The binder covered a patch of spore-associated protein A from Nocardia, where strands displayed mostly hydrophobic side chains and the neighboring loops mixed small, polar and charged ones. It was a 63-residue minibinder with three helices. All structures here were modeled, so every effect on binding is a prediction and none was measured.

Target sequence: MRTALLAAAAVATALTATATAPAADAAPVHQDGVVCFVHAIEPYKATAASIGAISFGFTIHCTGRPSWRTVTTKLWRFDLHDGRYYVHSERDDTSTEPDLETLYSASCTDAGILYQFHTEVVVNGFHGNWDHHSDNSDVVPLLC

Starting binder: MSRRKESEEAFRELARILRDPSRPLERAEIEAIIRRIVRHSPQREIALEAFDIFWAHLQRERQ

Structure prediction before any mutation:
């Protein structure tokens, strides 16, 4: 499946860790804290058409359920004309599910402009300890 | 060098070429850079189709 495969492939291989979530902690199990691993899903479209929406998002695996967690996911758009980055879409998620995959959809227009997109994900969470992680996907040129 | 780092370097090269007013735009050169950027991307075919559409549009705007 493209979405599951992209999560696994995007986690993949660099991060096949998500497809192979840590088999076990090496240390004794304690209630000291939760550790989360996050992967930014490379942006993708179902077709090349400019107006087609861009899918982006994240996968996350935590060693337990955090007391709270905020995942901020940004779809970055690099404009080749002016050489600047813009936030094309920004989404927040506050689920505490230890294993989660979330996909968002960002709109495009029929402008037909070739941009470079990538996904940035930042996780902040707490369960006995402060936990902060981030990831950036590979870049991909897409019309929008 | 990581795969993301390689793609970012190719992307910056493309940006330099497109922003240099003294440099004529050559389809084959730009396409080669796009192919490097998307070499390992699951979106490779979509991105190459996007480039084809973009290039056709760019040519029409130049008259």

Helix 1 of the binder lay against target F78, L80 and Q116, with a salt bridge from binder R3 to target D138. Helix 2 covered target P141, while helix 3 reached target T47, A48, L114 and L143. Each step was compared with the reference, the best design so far, which was initially this one.

The first step, I46L, ranked far worse. On helix 3, leucine touched target T47 and A48 just as isoleucine had. Binder A47 lost target P141, although new contacts appeared elsewhere. Moving the side-chain branch may have nudged the helix, but the contacts did not explain so large a penalty.

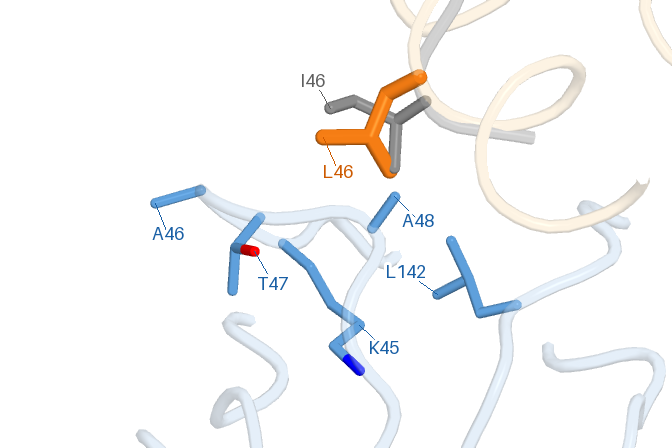
I46L near target T47 and A48, with the old side chain gray, the new one orange and target residues blue. These views use one predicted model apiece and draw its polar contacts as dashes; only those that persist from model to model count as bonds in the text.

Next came I34K, I46S and F54L, together expected to hurt badly. The variant had no reliable placement on the target. These binder positions had covered target P141, T47, A48 and L114, so adding charge and trimming hydrophobic surface plausibly weakened several footholds at once.

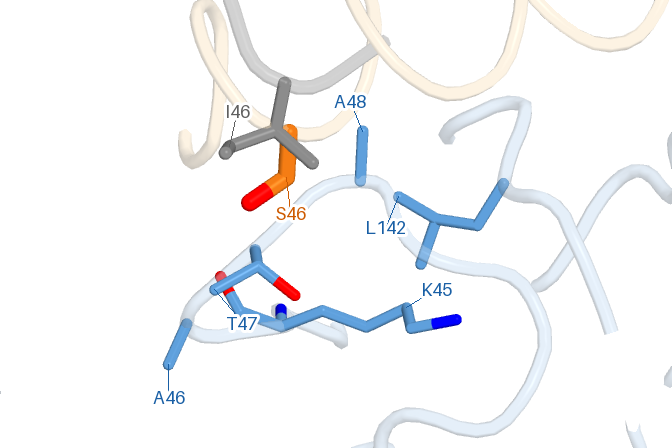
I46S beside target K45, A46, T47 and A48.

Step 3 combined R3K, A15Y and E49Y and was predicted to destabilize the complex severely. No convincing arrangement emerged. Lysine kept the charge that had paired with target D138, but the tyrosines brought large rings to sites facing target F78 and A48. Crowding was possible, though no single mutation could be blamed.

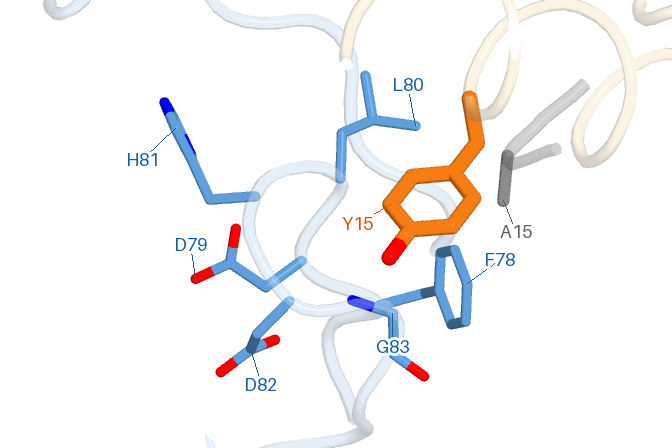
A15Y near target F78, L80 and H81.

With I34V, Q43M and F54L, the design ranked far below the reference, and its position on the target became uncertain. Smaller side chains replaced those against target P141 and L114. Methionine also lacked the amide of Q43, a binder loop residue that had rested on target Y44 and hydrogen-bonded to the backbone of target K45.

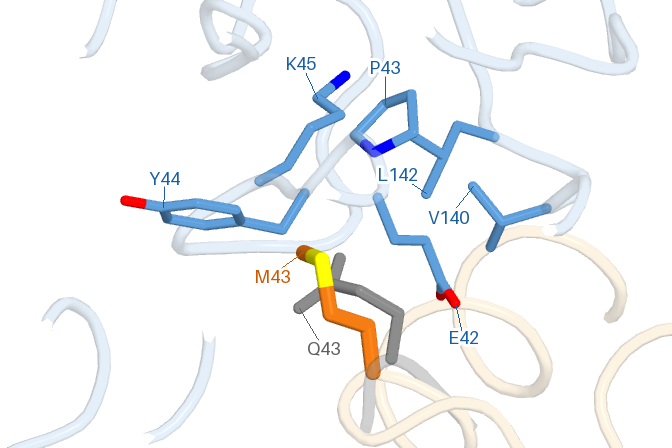
Q43M beside target E42, Y44 and K45.

Q43H alone was predicted to diminish binding sharply. Again the binder could not be placed with confidence. Histidine is polar, but its rigid ring probably could not reproduce the reach and geometry with which glutamine met the target K45 backbone.

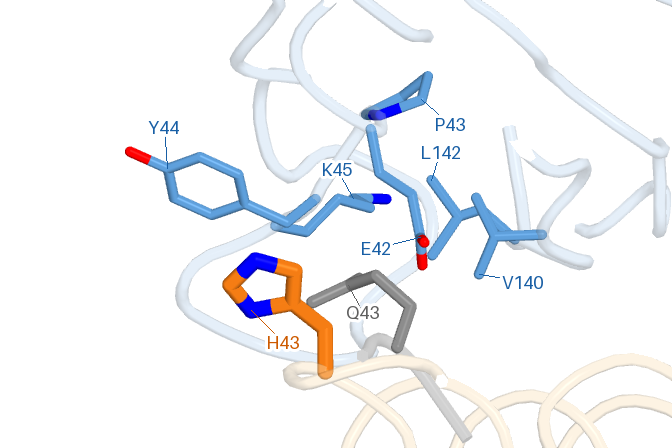
Q43H among target Y44, K45 and V140.

Step 6 introduced L14V, E49V and I53L, and the ranking stayed about level. Binder V14 still met target L80 and V49 still met target A48, while L53 kept target L143 and added A48. Binder E8 gained a hydrogen bond to target Y85, and binder L18 lost target L80. These modest hydrophobic replacements seemed tolerable as a set, but were not carried forward.

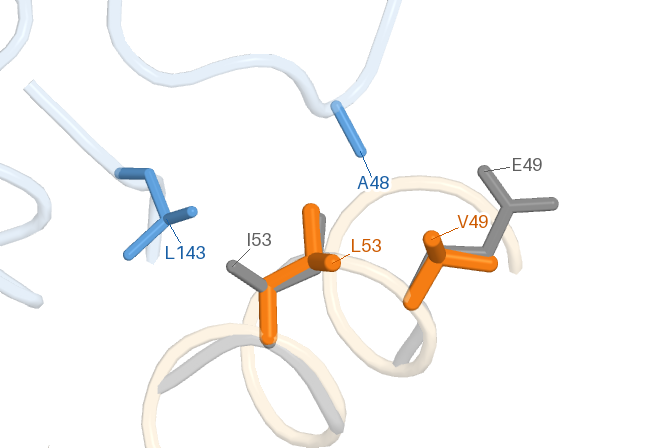
I53L and E49V with target A48 and L143.

I53Q, in step 7, was expected to hurt considerably. Glutamine stayed against target L143 and added a hydrogen bond to the backbone of target S50. However, binder I34 and A47 lost target P141, and binder L18 lost target L80. In this setting, the new bond may have come at the expense of hydrophobic packing elsewhere.

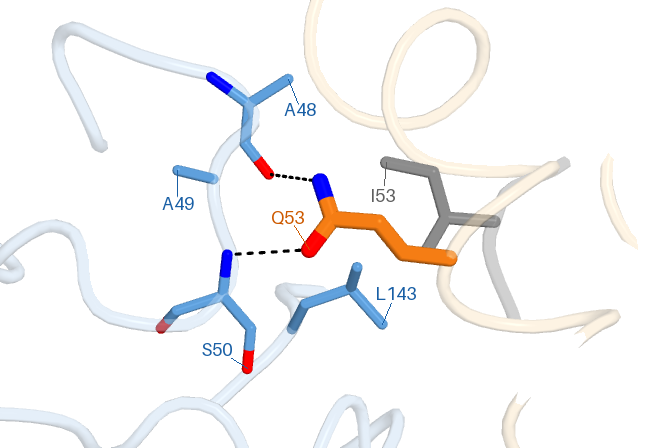
I53Q near target A48, S50 and L143.

Step 8, F11V, was predicted to boost binding greatly. On helix 1, valine retained target F78 and Q116 and exchanged L80 for V139. Binder R4 gained a salt bridge to target D135 and a hydrogen bond to the target N136 backbone, while binder R19 reached target H81. The smaller side chain probably let the whole helix settle more comfortably. This variant became the reference.

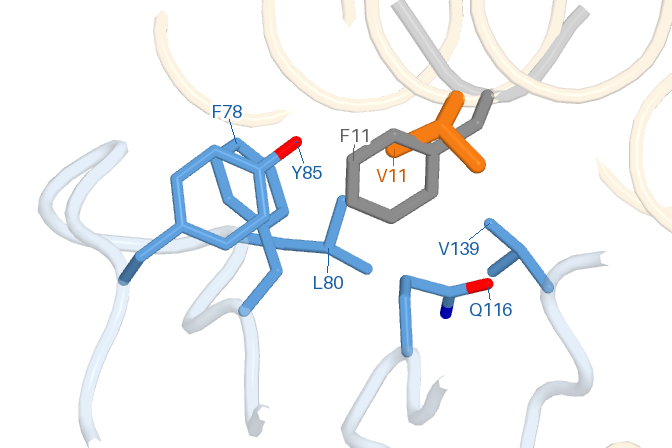
F11V facing target F78, L80, Q116 and V139.

Adding E8D, V38I and A47G gave a design that ranked much worse. Binder residue 8 remained peripheral and I38 kept target P141, but G47 only grazed that proline. Binder V11 lost target V139, and binder R4 traded its bonds to target D135 and N136 for others. Glycine removes a methyl group and tends to loosen helices, a plausible cost that this combination did not isolate.

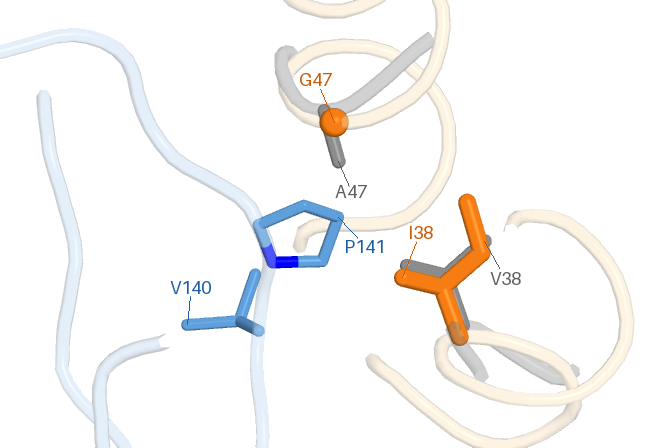
V38I and A47G beside target V140 and P141.

In step 10, I34Y was predicted to destabilize the complex markedly. The helix 2 side chain left target P141 for L114. Helix 1 also rearranged its contacts, with R4 taking over target D138 from R3 and releasing target D135 and N136. The ring apparently could not occupy isoleucine's place against the proline.

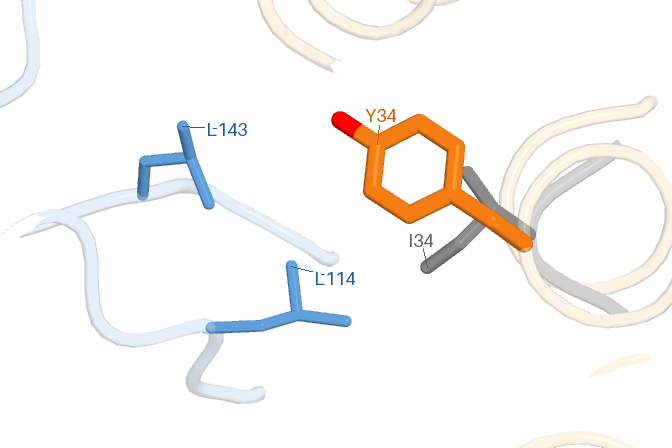
I34Y near target L114 and L143.

F54E was expected to hurt heavily, and it left no trustworthy model of the complex. Phenylalanine on helix 3 had covered target L114. A carboxylate is costly to remove from water, so it was probably a poor partner for that leucine.

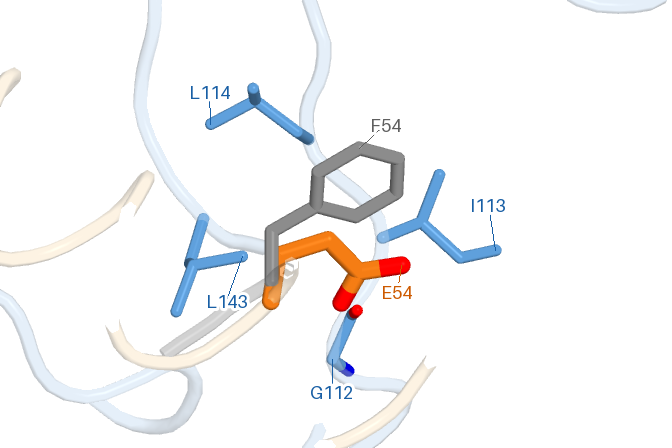
F54E near target G112, L114 and L143.

Step 12 brought E6S, V11W and H57Y, which together ranked far worse. Binder positions 6 and 57 made no lasting target contact before or after. Tryptophan spread across target F78, L80, L114, Y115, Q116 and P141, but binder L14 lost target L80 and binder R19 lost target H81. The bulky ring may have propped helix 1 away, consistent with the earlier gain from shrinking this position.

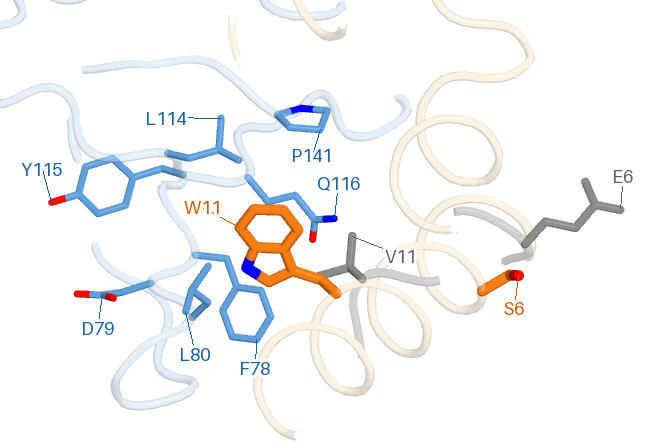
V11W and E6S, with target F78, L80, L114 and Q116.

For Q43L, the prediction was greatly diminished binding, with no dependable docking arrangement. In the reference, glutamine lay against target Y44 and V140 and bonded to the K45 backbone. Leucine offered hydrophobic surface but no side-chain hydrogen bond. Alongside the histidine and methionine variants, this suggested that both the amide and its shape mattered.

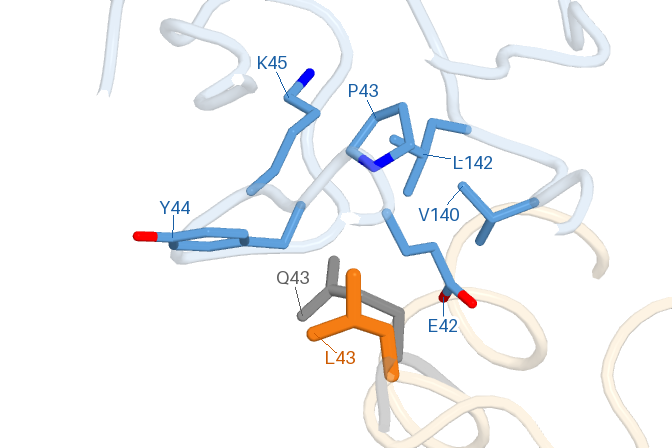
Q43L beside target Y44, K45 and V140.

Step 14 made E49D and was predicted to destabilize the complex substantially. The shorter side chain lost target A48, the binder shifted, and its R4 let go of target D135 and N136. Since the charge was unchanged and valine had been tolerated in combination, nonpolar contact with A48 seemed more important than acidity. Aspartate's weaker helix preference may also have contributed.

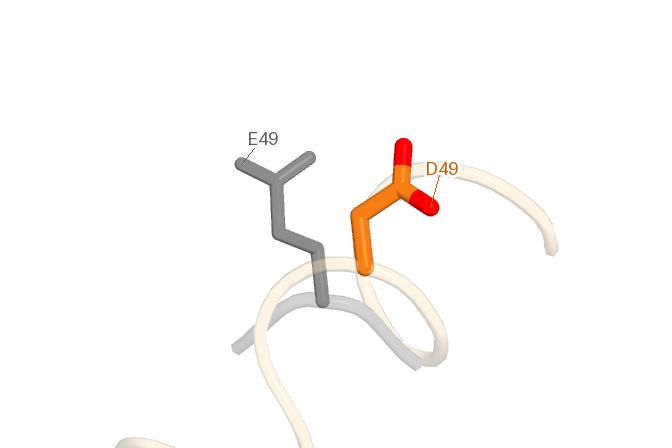
E49D on the binder.

E8N, in step 15, was expected to make little difference. Both side chains merely brushed target V139, and binder A15 picked up target L80. The charge at this edge of helix 1 appeared dispensable, and the reference was retained.

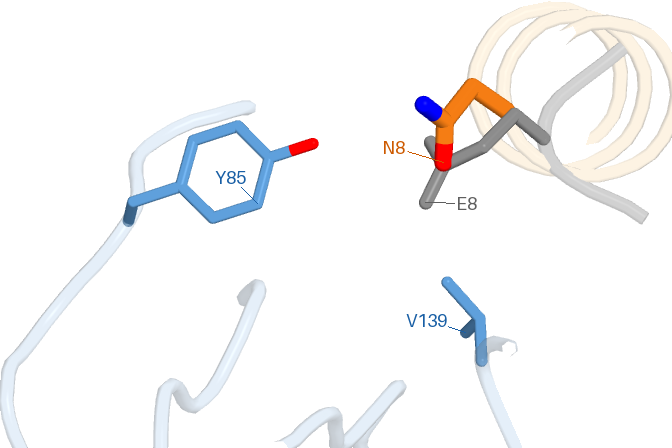
E8N near target Y85 and V139.

The combination A15M, P42F and E49F ranked far behind the reference and yielded no credible bound position. Larger side chains faced target F78 and A48, while the binder loop lost a proline that had skimmed target E42. Crowding or a changed loop shape could have been responsible. As in step 3, binder positions 15 and 49 were enlarged together, leaving their separate effects unknown.

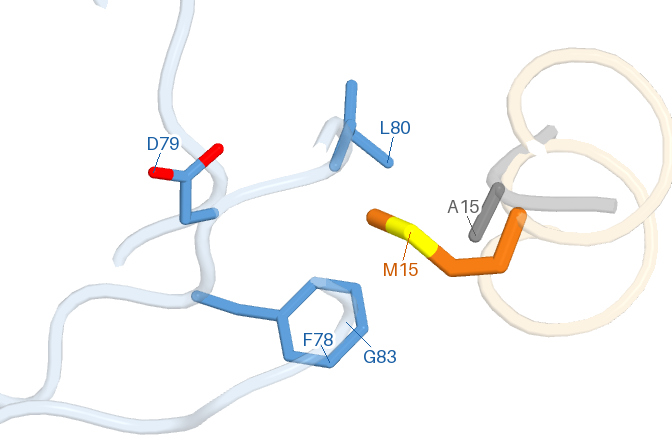
A15M near target F78, L80 and G83.

Step 17 combined I53Q, F54Y and Q59K and was predicted to stabilize the complex. Tyrosine kept the ring against target L114 and added a hydrogen bond to target H81. Binder Q53 retained target L143 but lost A48, and position 59 still had no persistent target contact. Binder L18 and R19 gained target H81 and D82 respectively, although R4 lost its bonds to target D135 and N136.

The tyrosine hydroxyl was an attractive explanation, but was never tested alone. I53Q had ranked far worse by itself in the starting design, so it either depended on context or was outweighed here. All three mutations were kept.

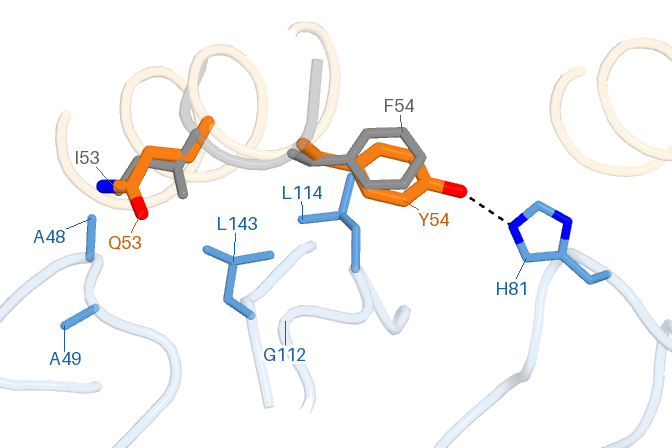
F54Y and I53Q with target A48, H81, L114 and L143.

This last variant was the best overall. It carried F11V, I53Q, F54Y and Q59K, ranked far better than the start, and had a confidently predicted interface.

Final binder: MSRRKESEEAVRELARILRDPSRPLERAEIEAIIRRIVRHSPQREIALEAFDQYWAHLKRERQ

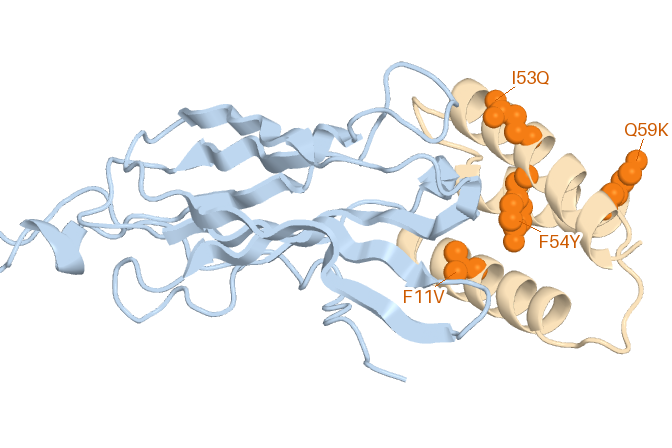
The final complex, with the target pale blue, the binder pale orange and mutated side chains as orange spheres.

For this target, the predictions favored a compact hydrophobic side chain at binder position 11, facing target F78, Q116 and V139. They favored keeping binder I34 on target P141, I46 against target T47 and A48, and Q43 bonded to the target K45 backbone. Binder position 54 did best with an aromatic ring on target L114, with tyrosine also reaching H81. Around these, the best model retained binder L14, A15 and L18 on target L80, and the salt bridge from binder R3 to target D138.

The predictions argued against large rings at binder positions 11 and 34, aspartate at 49, glutamate at 54, and any of the tested replacements at 43 or 46. Bulk at 15 and 49 and glycine at 47 were suspect, but only on the evidence of combined mutations. An added contact was most promising when it left the surrounding hydrophobic packing in place.